# Designing a minibinder against the co-chaperone DjlA N-terminal domain-containing protein from Eubacteriales

Target sequence: MFLNQLEDVNKELFLKVCIHAAWSNGVFVNEEKEMIFAYCREMSIPEDVPEYDGTINDVLSELAEKATTKEKNIIVLEILGLVKADGVYEDKEKEFMDALVTGMKVKEGVLSKLNSLLDIYATVCKELFFTLSE

Starting binder sequence: MMSSLVAKSLRIAKRVVEESDSDDVDDVQMRAMEKIIEETSDEDPDAVFLAMFMALRFVKSLVERRRRRRRRRR

Computed backbone of the complex, before any changes:
């Protein structure tokens, strides 16, 4: 996947964004921890849950300064996929993603394009799976 | 926010890995995919496939970690 293309400092910042996206109700369950570990393995970094004691705005500001355009777009893609996997991409999720792209200073139109591409990707994968079962 | 569908898919995937002794990532991933589709059949298919891909990345990570541990002990 694309996560291994992140510079090491941005890998940790990405994990903090994931934690914020997942921990909105103050609950951090075993499945969320295991997902963080899987991300760590994809990024070839030690399996660890980074400390979360700051604000999302501080994390996004640091990404805006340190991440390349490509790295920012990779992070948007991964978080958008996580959010959309709920089956409901509505006002709260859109507001979170809008705040994410604004805070990282992602170019206008990128979020909309990636959202469209993820919908296409999910459809293609579904069609392949069912076609193979014919 | 991590959805209940993603969390459910990860739980199913973990169970499949634990029930399988296989070190073949592709085999365990196929089994996990089939089980997730079966146990989420009344959910939106597009959301299920997005959640499933998160779960398959998780399966790969677990099976590869188990394979490394077995090689180190043998």
């Amino acid at each position: 996947m694309f996560l291994n293309q992140l510079e090491d400092v941005n890998k940790e910042l990405f994990l903090k964004v994931c934690i914020h996206a997942a921990w909105s109700n103050g609950v951090f369950v075993n499945e969320e921890k295991e997902m963080i570990f899987a991300y760590c393995r994809e990024m070839s970094i030690p399996e660890d849950v980074p400390e979360y004691d700051g604000t999302i705005n501080d994390v996004l500001s640091e990404l805006a300064e340190k991440a390349t355009t490509k790295e920012k777009n990779i992070i948007v893609l991964e978080i958008l996929g996580l959010v959309k996997a709920d089956g409901v991409y509505e006002d709260k999720e859109k507001e979170f993603m809008d705040a994410l792209v604004t805070g990282m200073k992602v170019k206008e139109g990128v979020l909309s394009k990636l959202n469209s591409l993820l919908d296409i990707y999910a459809t293609v994968c579904k069609e392949l799976f069912f076609t193979l079962s014919e | 926010m991590m959805s209940s569908l993603v969390a459910k898919s990860l739980r199913i995937a973990k169970r499949v890995v634990e029930e399988s002794d296989s070190d073949d990532v592709d085999d365990v991933q196929m089994r996990a995919m089939e089980k997730i589709i079966e146990e989420t059949s009344d959910e939106d298919p597009d959301a299920v496939f997005l959640a499933m891909f998160m779960a398959l990345r998780f399966v790969k990570s677990l099976v590869e970690r188990r394979r490394r541990r077995r090689r180190r002990r043998r």

All structures and binding outcomes here are computational predictions, and none was measured in an assay.

## Candidate 1

Arginine 57 was mutated to alanine and glutamate 64 to proline, both in the binder's third helix. Their contacts were unknown because the starting design could not be placed reliably on the target. Predicted affinity was lower, and placement remained uncertain. Proline tends to disrupt helices, which may have contributed.

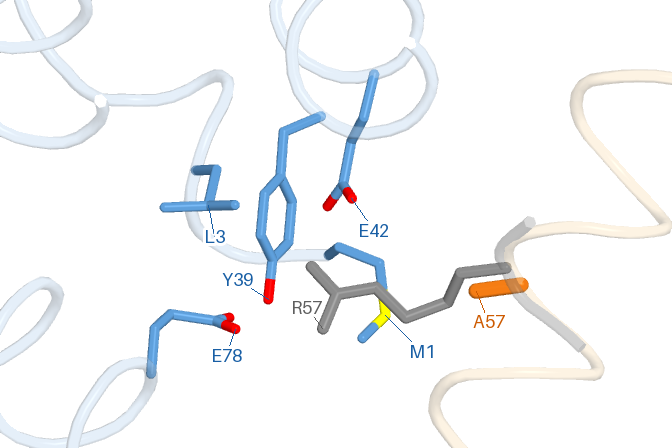
Arginine 57 to alanine near target Tyr39, Glu42 and Glu78, with the old side chain gray, the new one orange and target residues blue. Throughout, dashed lines are the polar contacts of just the one model drawn; some don't hold up in repeat predictions, and the text doesn't count them.

## Candidate 2

Two other third-helix residues without established contacts were changed: leucine 50 to alanine and phenylalanine 58 to glutamate. The pair was predicted to weaken binding. No clear binding mode emerged, but both mutations removed hydrophobic surface that an interface might have buried.

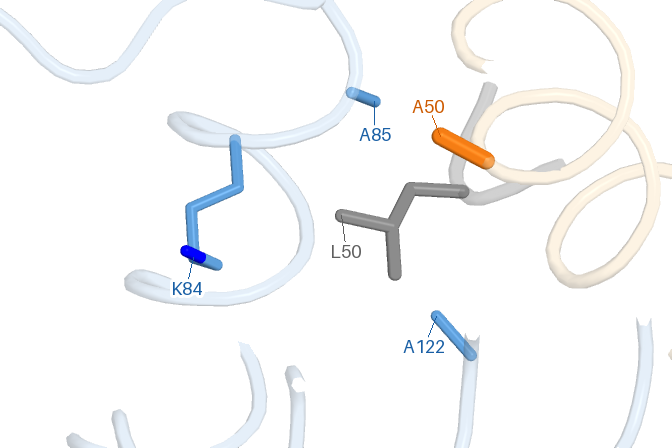
Leucine 50 to alanine near target Lys84, Ala85 and Ala122.

## Candidate 3

The mutations were leucine 5 to arginine in the first helix and alanine 47 to glycine in the third, again at positions with no known partners. Predicted affinity was essentially unchanged. The complex was still too uncertain to interpret, and the starting design remained the running best.

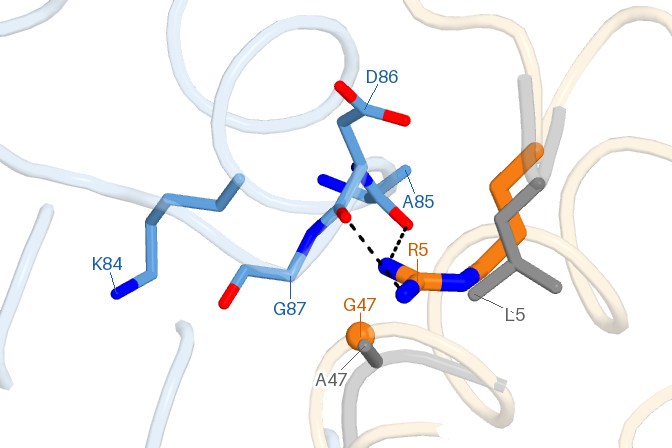
Leucine 5 to arginine and alanine 47 to glycine near target Lys84, Ala85, Asp86 and Gly87.

## Candidate 4

Arginine 57 was changed to valine and arginine 68 to tryptophan, replacing third-helix positive charges whose partners were unknown. This candidate was predicted to bind worse. It also lacked a dependable placement, so contacts offered no explanation.

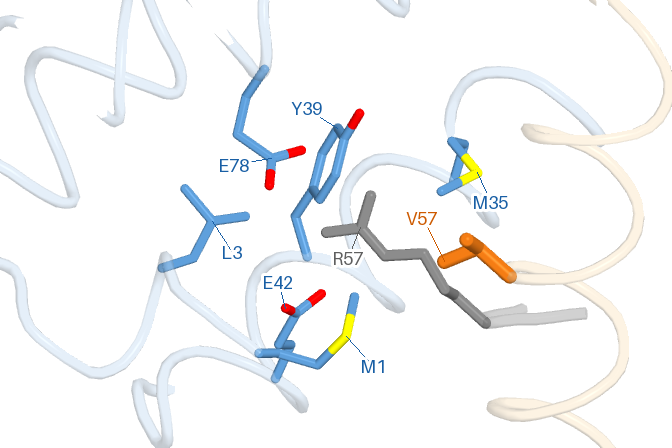
Arginine 57 to valine near target Tyr39, Glu42 and Glu78.

## Candidate 5

This candidate combined leucine 10 to tyrosine in the first helix with methionine 54 to leucine and serine 61 to threonine in the third. None of the original residues had defined contacts. Together, the mutations were predicted to strengthen binding, and the candidate became the running best.

A well-defined complex now appeared. The binder's Tyr10 lay against target Glu34 and Met35, and its Leu54 grazed target Tyr39 and Leu82. Its Thr61 hydrogen-bonded to target Arg41 and packed against both Arg41 and Glu42. Threonine keeps serine's hydroxyl while adding a methyl group, which plausibly suited these long, charged side chains, although no mutation could be credited alone.

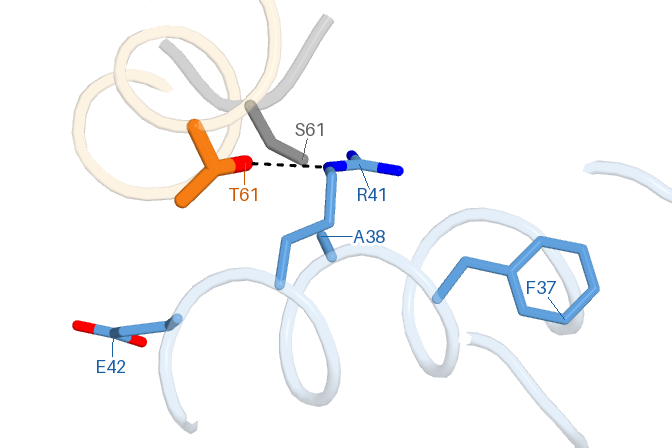
Serine 61 to threonine near target Phe37, Ala38, Arg41 and Glu42.

## Candidate 6

Tyrosine 10 was mutated to isoleucine and arginine 57 to histidine. The tyrosine had rested on target Glu34 and Met35, while the arginine had formed salt bridges with target Glu42 and Glu78. Predicted affinity was much lower, and the defined complex disappeared. Histidine is shorter than arginine and mostly uncharged, so it probably could not bridge the glutamates; isoleucine may also have fitted poorly.

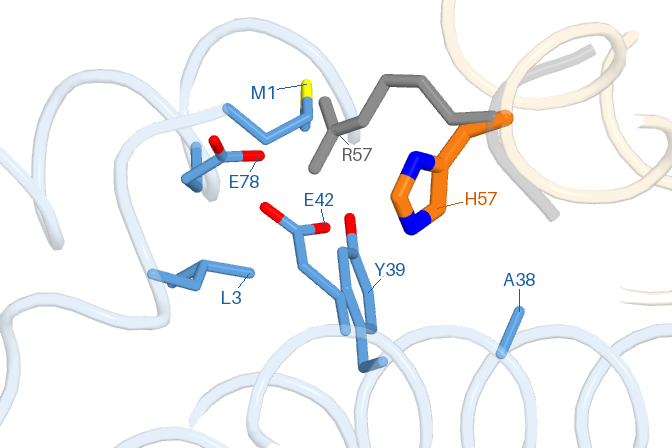
Arginine 57 to histidine near target Tyr39, Glu42 and Glu78.

## Candidate 7

Leucine 50, which packed against target Lys84, Ala85 and Ala122, was changed to glutamine, and the salt-bridging arginine 57 to tyrosine. These mutations were expected to reduce affinity sharply. The binder no longer docked reliably, perhaps because an amide entered a largely nonpolar contact just as the glutamates lost their positive partner.

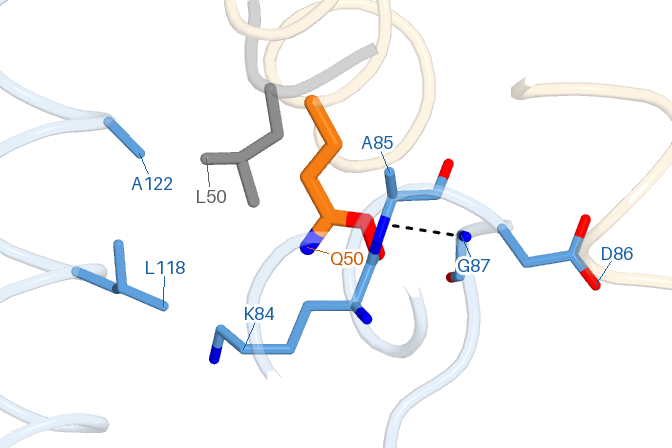
Leucine 50 to glutamine near target Lys84, Ala85, Leu118 and Ala122.

## Candidate 8

The mutations were methionine 2 to phenylalanine in the N-terminal loop, and alanine 47 to phenylalanine and phenylalanine 49 to lysine in the third helix. Met2 had touched target Trp23 and Glu32, and Ala47 had brushed target Ala85 and Gly87. Phe49 had covered target Cys125, Lys126, Phe129 and Phe130.

The candidate was predicted to bind far worse and had no settled position. Lysine likely suited neither that hydrophobic patch nor the nearby positive charge, and the added rings may have caused crowding.

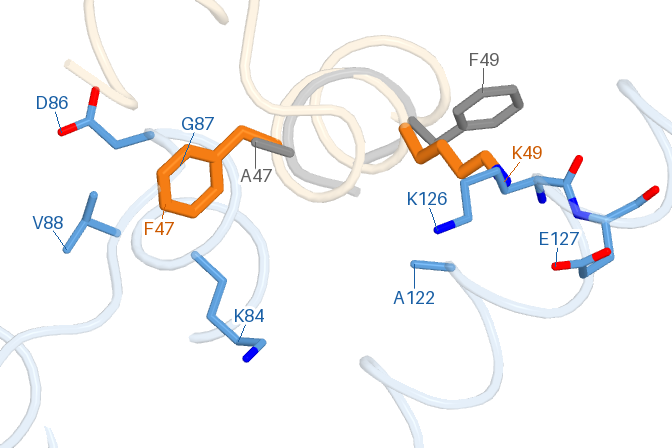
Phenylalanine 49 to lysine and alanine 47 to phenylalanine, overlaid on the earlier design's pose near target Gly87, Ala122 and Lys126.

## Candidate 9

Leucine 54 was mutated to asparagine and phenylalanine 58 to histidine. The leucine had lightly touched target Tyr39 and Leu82, and the phenylalanine had lain against target Met35, Ala38 and Tyr39. Predicted affinity fell steeply, with no convincing complex remaining. Both replacements were more polar, a likely mismatch for this hydrophobic surface.

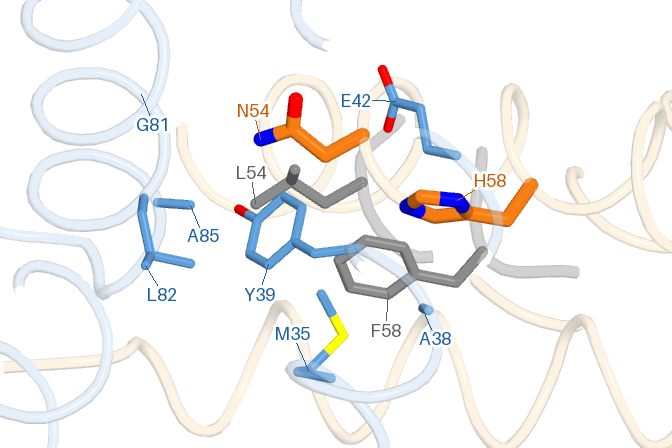
Phenylalanine 58 to histidine and leucine 54 to asparagine near target Met35, Ala38, Tyr39 and Leu82.

## Candidate 10

The third helix received arginine 57 to serine, phenylalanine 58 to leucine and arginine 65 to isoleucine. Arg57 and Phe58 had made the contacts described above. Arg65 had formed a salt bridge with target Glu47 and lain against target Arg41 despite their like charges. The combination was predicted to weaken binding greatly, leaving the placement unresolved. Losing the salt bridges probably outweighed any relief from repulsion.

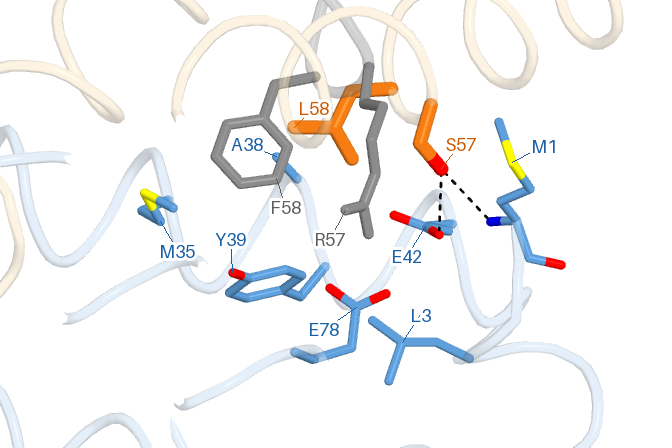
Phenylalanine 58 to leucine and arginine 57 to serine near target Met35, Tyr39, Glu42 and Glu78.

## Candidate 11

Methionine 30, in the second helix, was changed to tryptophan, and leucine 50 to methionine. Met30 had no persistent target contact, whereas Leu50 had touched target Lys84, Ala85 and Ala122. The pair was expected to enhance affinity, and both mutations entered the running best.

The binder's Trp30 packed against target Phe129, as its Glu34 now did, and its Phe53 gained contact with target Ala122. Met50 retained target Lys84 and Ala85 but exchanged Ala122 for Leu118. The large aromatic ring and the flexible methionine may each have improved hydrophobic packing.

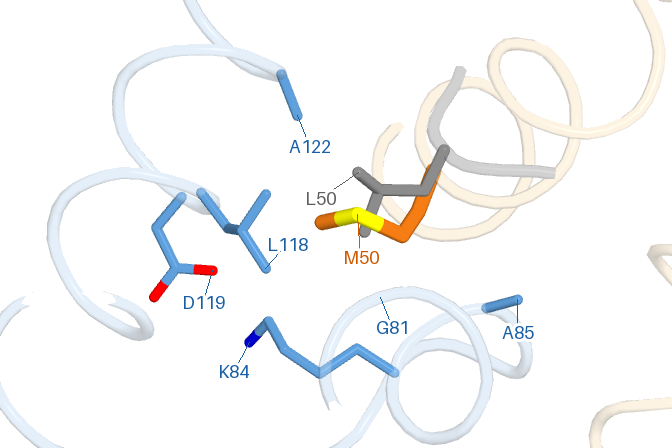
Leucine 50 to methionine near target Lys84, Ala85, Leu118 and Ala122.

## Candidate 12

Arginine 57 to histidine was now paired with leucine 62 to alanine. The arginine had bridged target Glu42 and Glu78, and the leucine had leaned on target Arg41. Predicted affinity was far lower, and docking became uncertain. The resemblance to candidate 6 pointed to the lost arginine, although the smaller side chain at 62 could also have mattered.

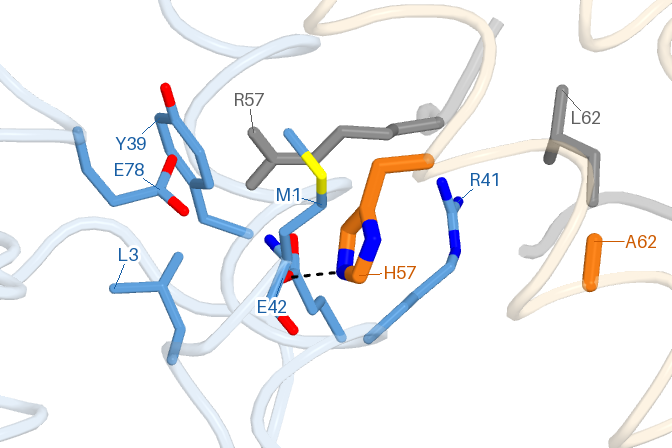
Arginine 57 to histidine and leucine 62 to alanine near target Arg41, Glu42 and Glu78.

## Candidate 13

Methionine 1, a loop residue without a lasting target contact, was mutated to serine. Leucine 54, by now packed against target Tyr39 and Leu82, was returned to methionine. This candidate was predicted to bind worse.

Ser1 skimmed target Ala22, Glu32 and Asp86, while Met54 kept target Leu82 but traded Tyr39 for Gly81. The binder gained contacts near its N-terminus, including a hydrogen bond from Ser3 to target Trp23. However, its Phe53 left target Ala122 and Cys125, and its Thr61 lost the hydrogen bond to target Arg41. Leucine may have seated the third helix better.

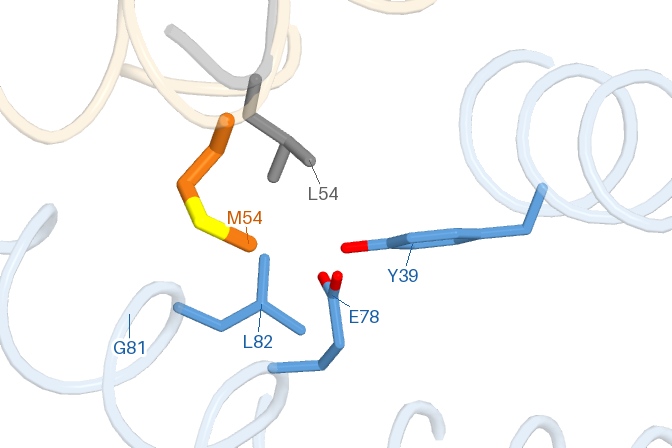
Leucine 54 to methionine near target Tyr39, Gly81 and Leu82.

## Candidate 14

The mutations were methionine 33 to isoleucine in the second helix, alanine 47 to glutamine and threonine 61 to methionine. Met33 had touched target Phe129, Ala47 had met target Gly87, and Thr61 had contacted target Glu42 and hydrogen-bonded to Arg41. The set was expected to reduce affinity substantially, and it gave no reliable complex. Loss of the hydroxyl, crowding at 47 and altered packing at 33 were all possible causes.

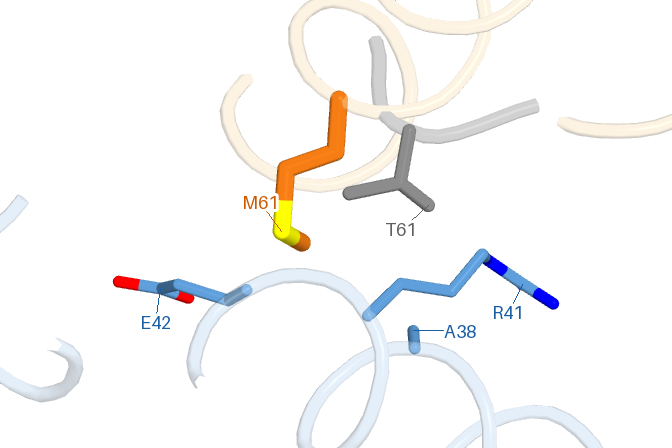
Threonine 61 to methionine near target Ala38, Arg41 and Glu42.

## Candidate 15

Leucine 5 was changed to isoleucine, leucine 62 to glutamine and arginine 65 to lysine. Leu5 had just reached target Ala85, the other two had flanked target Arg41, and Arg65 had also paired with target Glu47. The mutations were predicted to weaken binding severely, and the binder lost its defined position. The former contacts did not readily explain so large an effect from fairly mild changes.

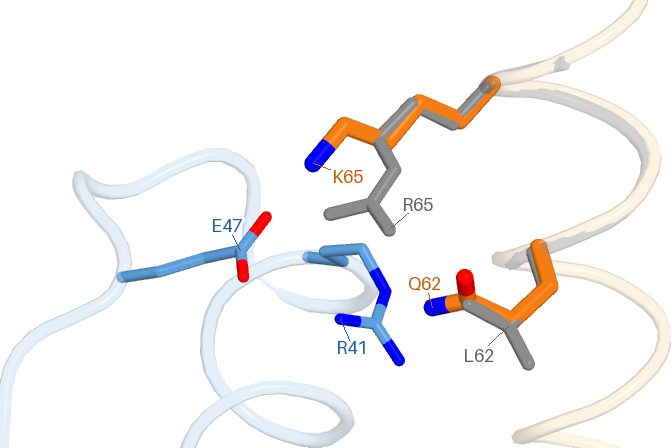
Arginine 65 to lysine and leucine 62 to glutamine, overlaid on the earlier design's pose near target Arg41 and Glu47.

## Candidate 16

In the first helix, valine 6 was mutated to leucine and tyrosine 10 back to leucine. Val6 had touched target Met35 and Ala85. Tyr10 had packed against target Glu34 and Met35 and hydrogen-bonded to Arg41. Predicted affinity was much higher, making this candidate the running best.

Leu6 retained only target Ala85, and Leu10 only target Met35. Elsewhere, the binder's Arg11, Trp30 and Phe49 gained target Glu31, Leu132 and Ala122, respectively. Its Phe53 lost target Ala122 and Cys125, and its Phe58 lost target Met35. These contacts alone did not explain the gain, but leucine favors helices more than valine or tyrosine does and may have helped the first helix settle. Tyr10 was evidently dispensable in this setting, despite having arrived with an earlier improvement.

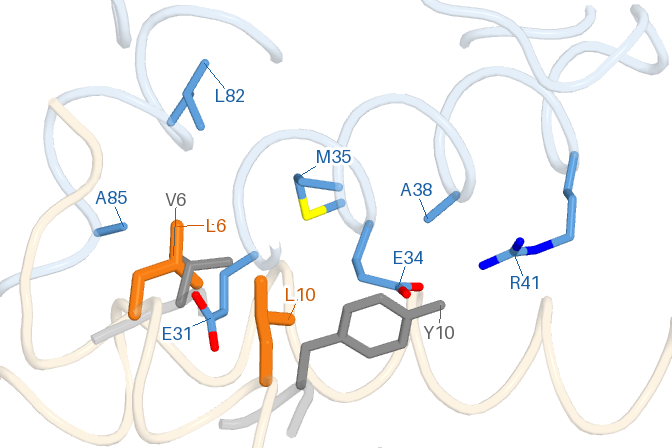
Tyrosine 10 to leucine and valine 6 to leucine near target Glu34, Met35, Arg41 and Ala85.

## Candidate 17

Alanine 7 was changed to glutamine and phenylalanine 58 to tyrosine. They had packed against target Glu31 and Glu34, respectively. The resulting binder was predicted to bind worse.

Both contacts persisted, and Tyr58 added a hydrogen bond to target Glu34. The binder's Met2, Leu54 and Thr61 also gained packing, but its Phe49 and Met50 lost target Ala122, and Met50 lost target Asp119. The larger side chains may have shifted the binder at a cost the hydrogen bond did not repay.

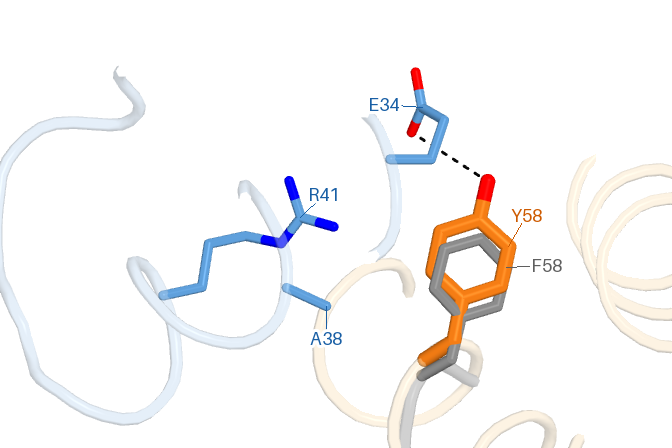
Phenylalanine 58 to tyrosine near target Glu34, Ala38 and Arg41.

## The final design

Candidate 16 was the best overall, with a confidently modelled interface and far higher predicted affinity than the start. It carried valine 6 to leucine, methionine 30 to tryptophan, leucine 50 to methionine, methionine 54 to leucine and serine 61 to threonine.

Final binder sequence: MMSSLLAKSLRIAKRVVEESDSDDVDDVQWRAMEKIIEETSDEDPDAVFMAMFLALRFVKTLVERRRRRRRRRR

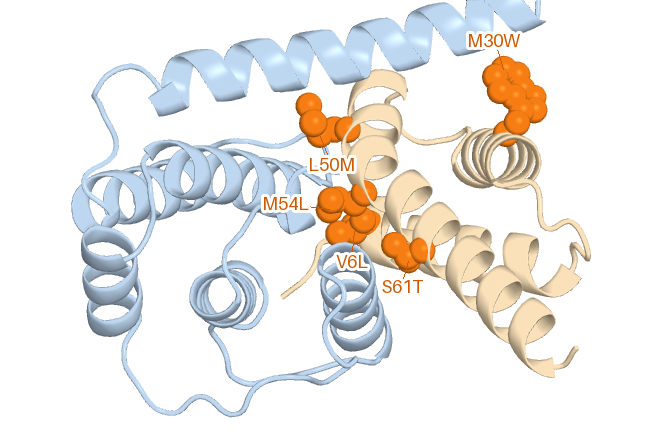
The whole final complex, with the target pale blue, the binder pale orange and side chains that differ from the start as orange spheres.

## What the target wants from a binder

Because mutations were always tested together, preferences at single positions remained inferences. The predictions favored hydrophobic side chains over two target regions. The binder's Trp30, Met33, Ile37 and Phe49 surrounded target Phe129, with Met50 and Phe53 extending the contact to target Leu118. Its Leu6, Leu10 and Leu54 covered target Met35, Leu82 and Ala85.

The predictions also favored complementary polar groups. Binder Arg57 bridged target Glu42 and Glu78, and Thr61 offered a hydroxyl to target Arg41. Binder Arg11, Lys14, Asp46 and Arg65 paired with target Glu31, Glu34, Lys126 and Glu47, respectively.

The changes to avoid, judging from candidates with lower predicted affinity, were replacing Arg57 or Arg65, introducing polar groups at binder positions 49, 50, 54 or 58, and adding bulk at 47 or 61.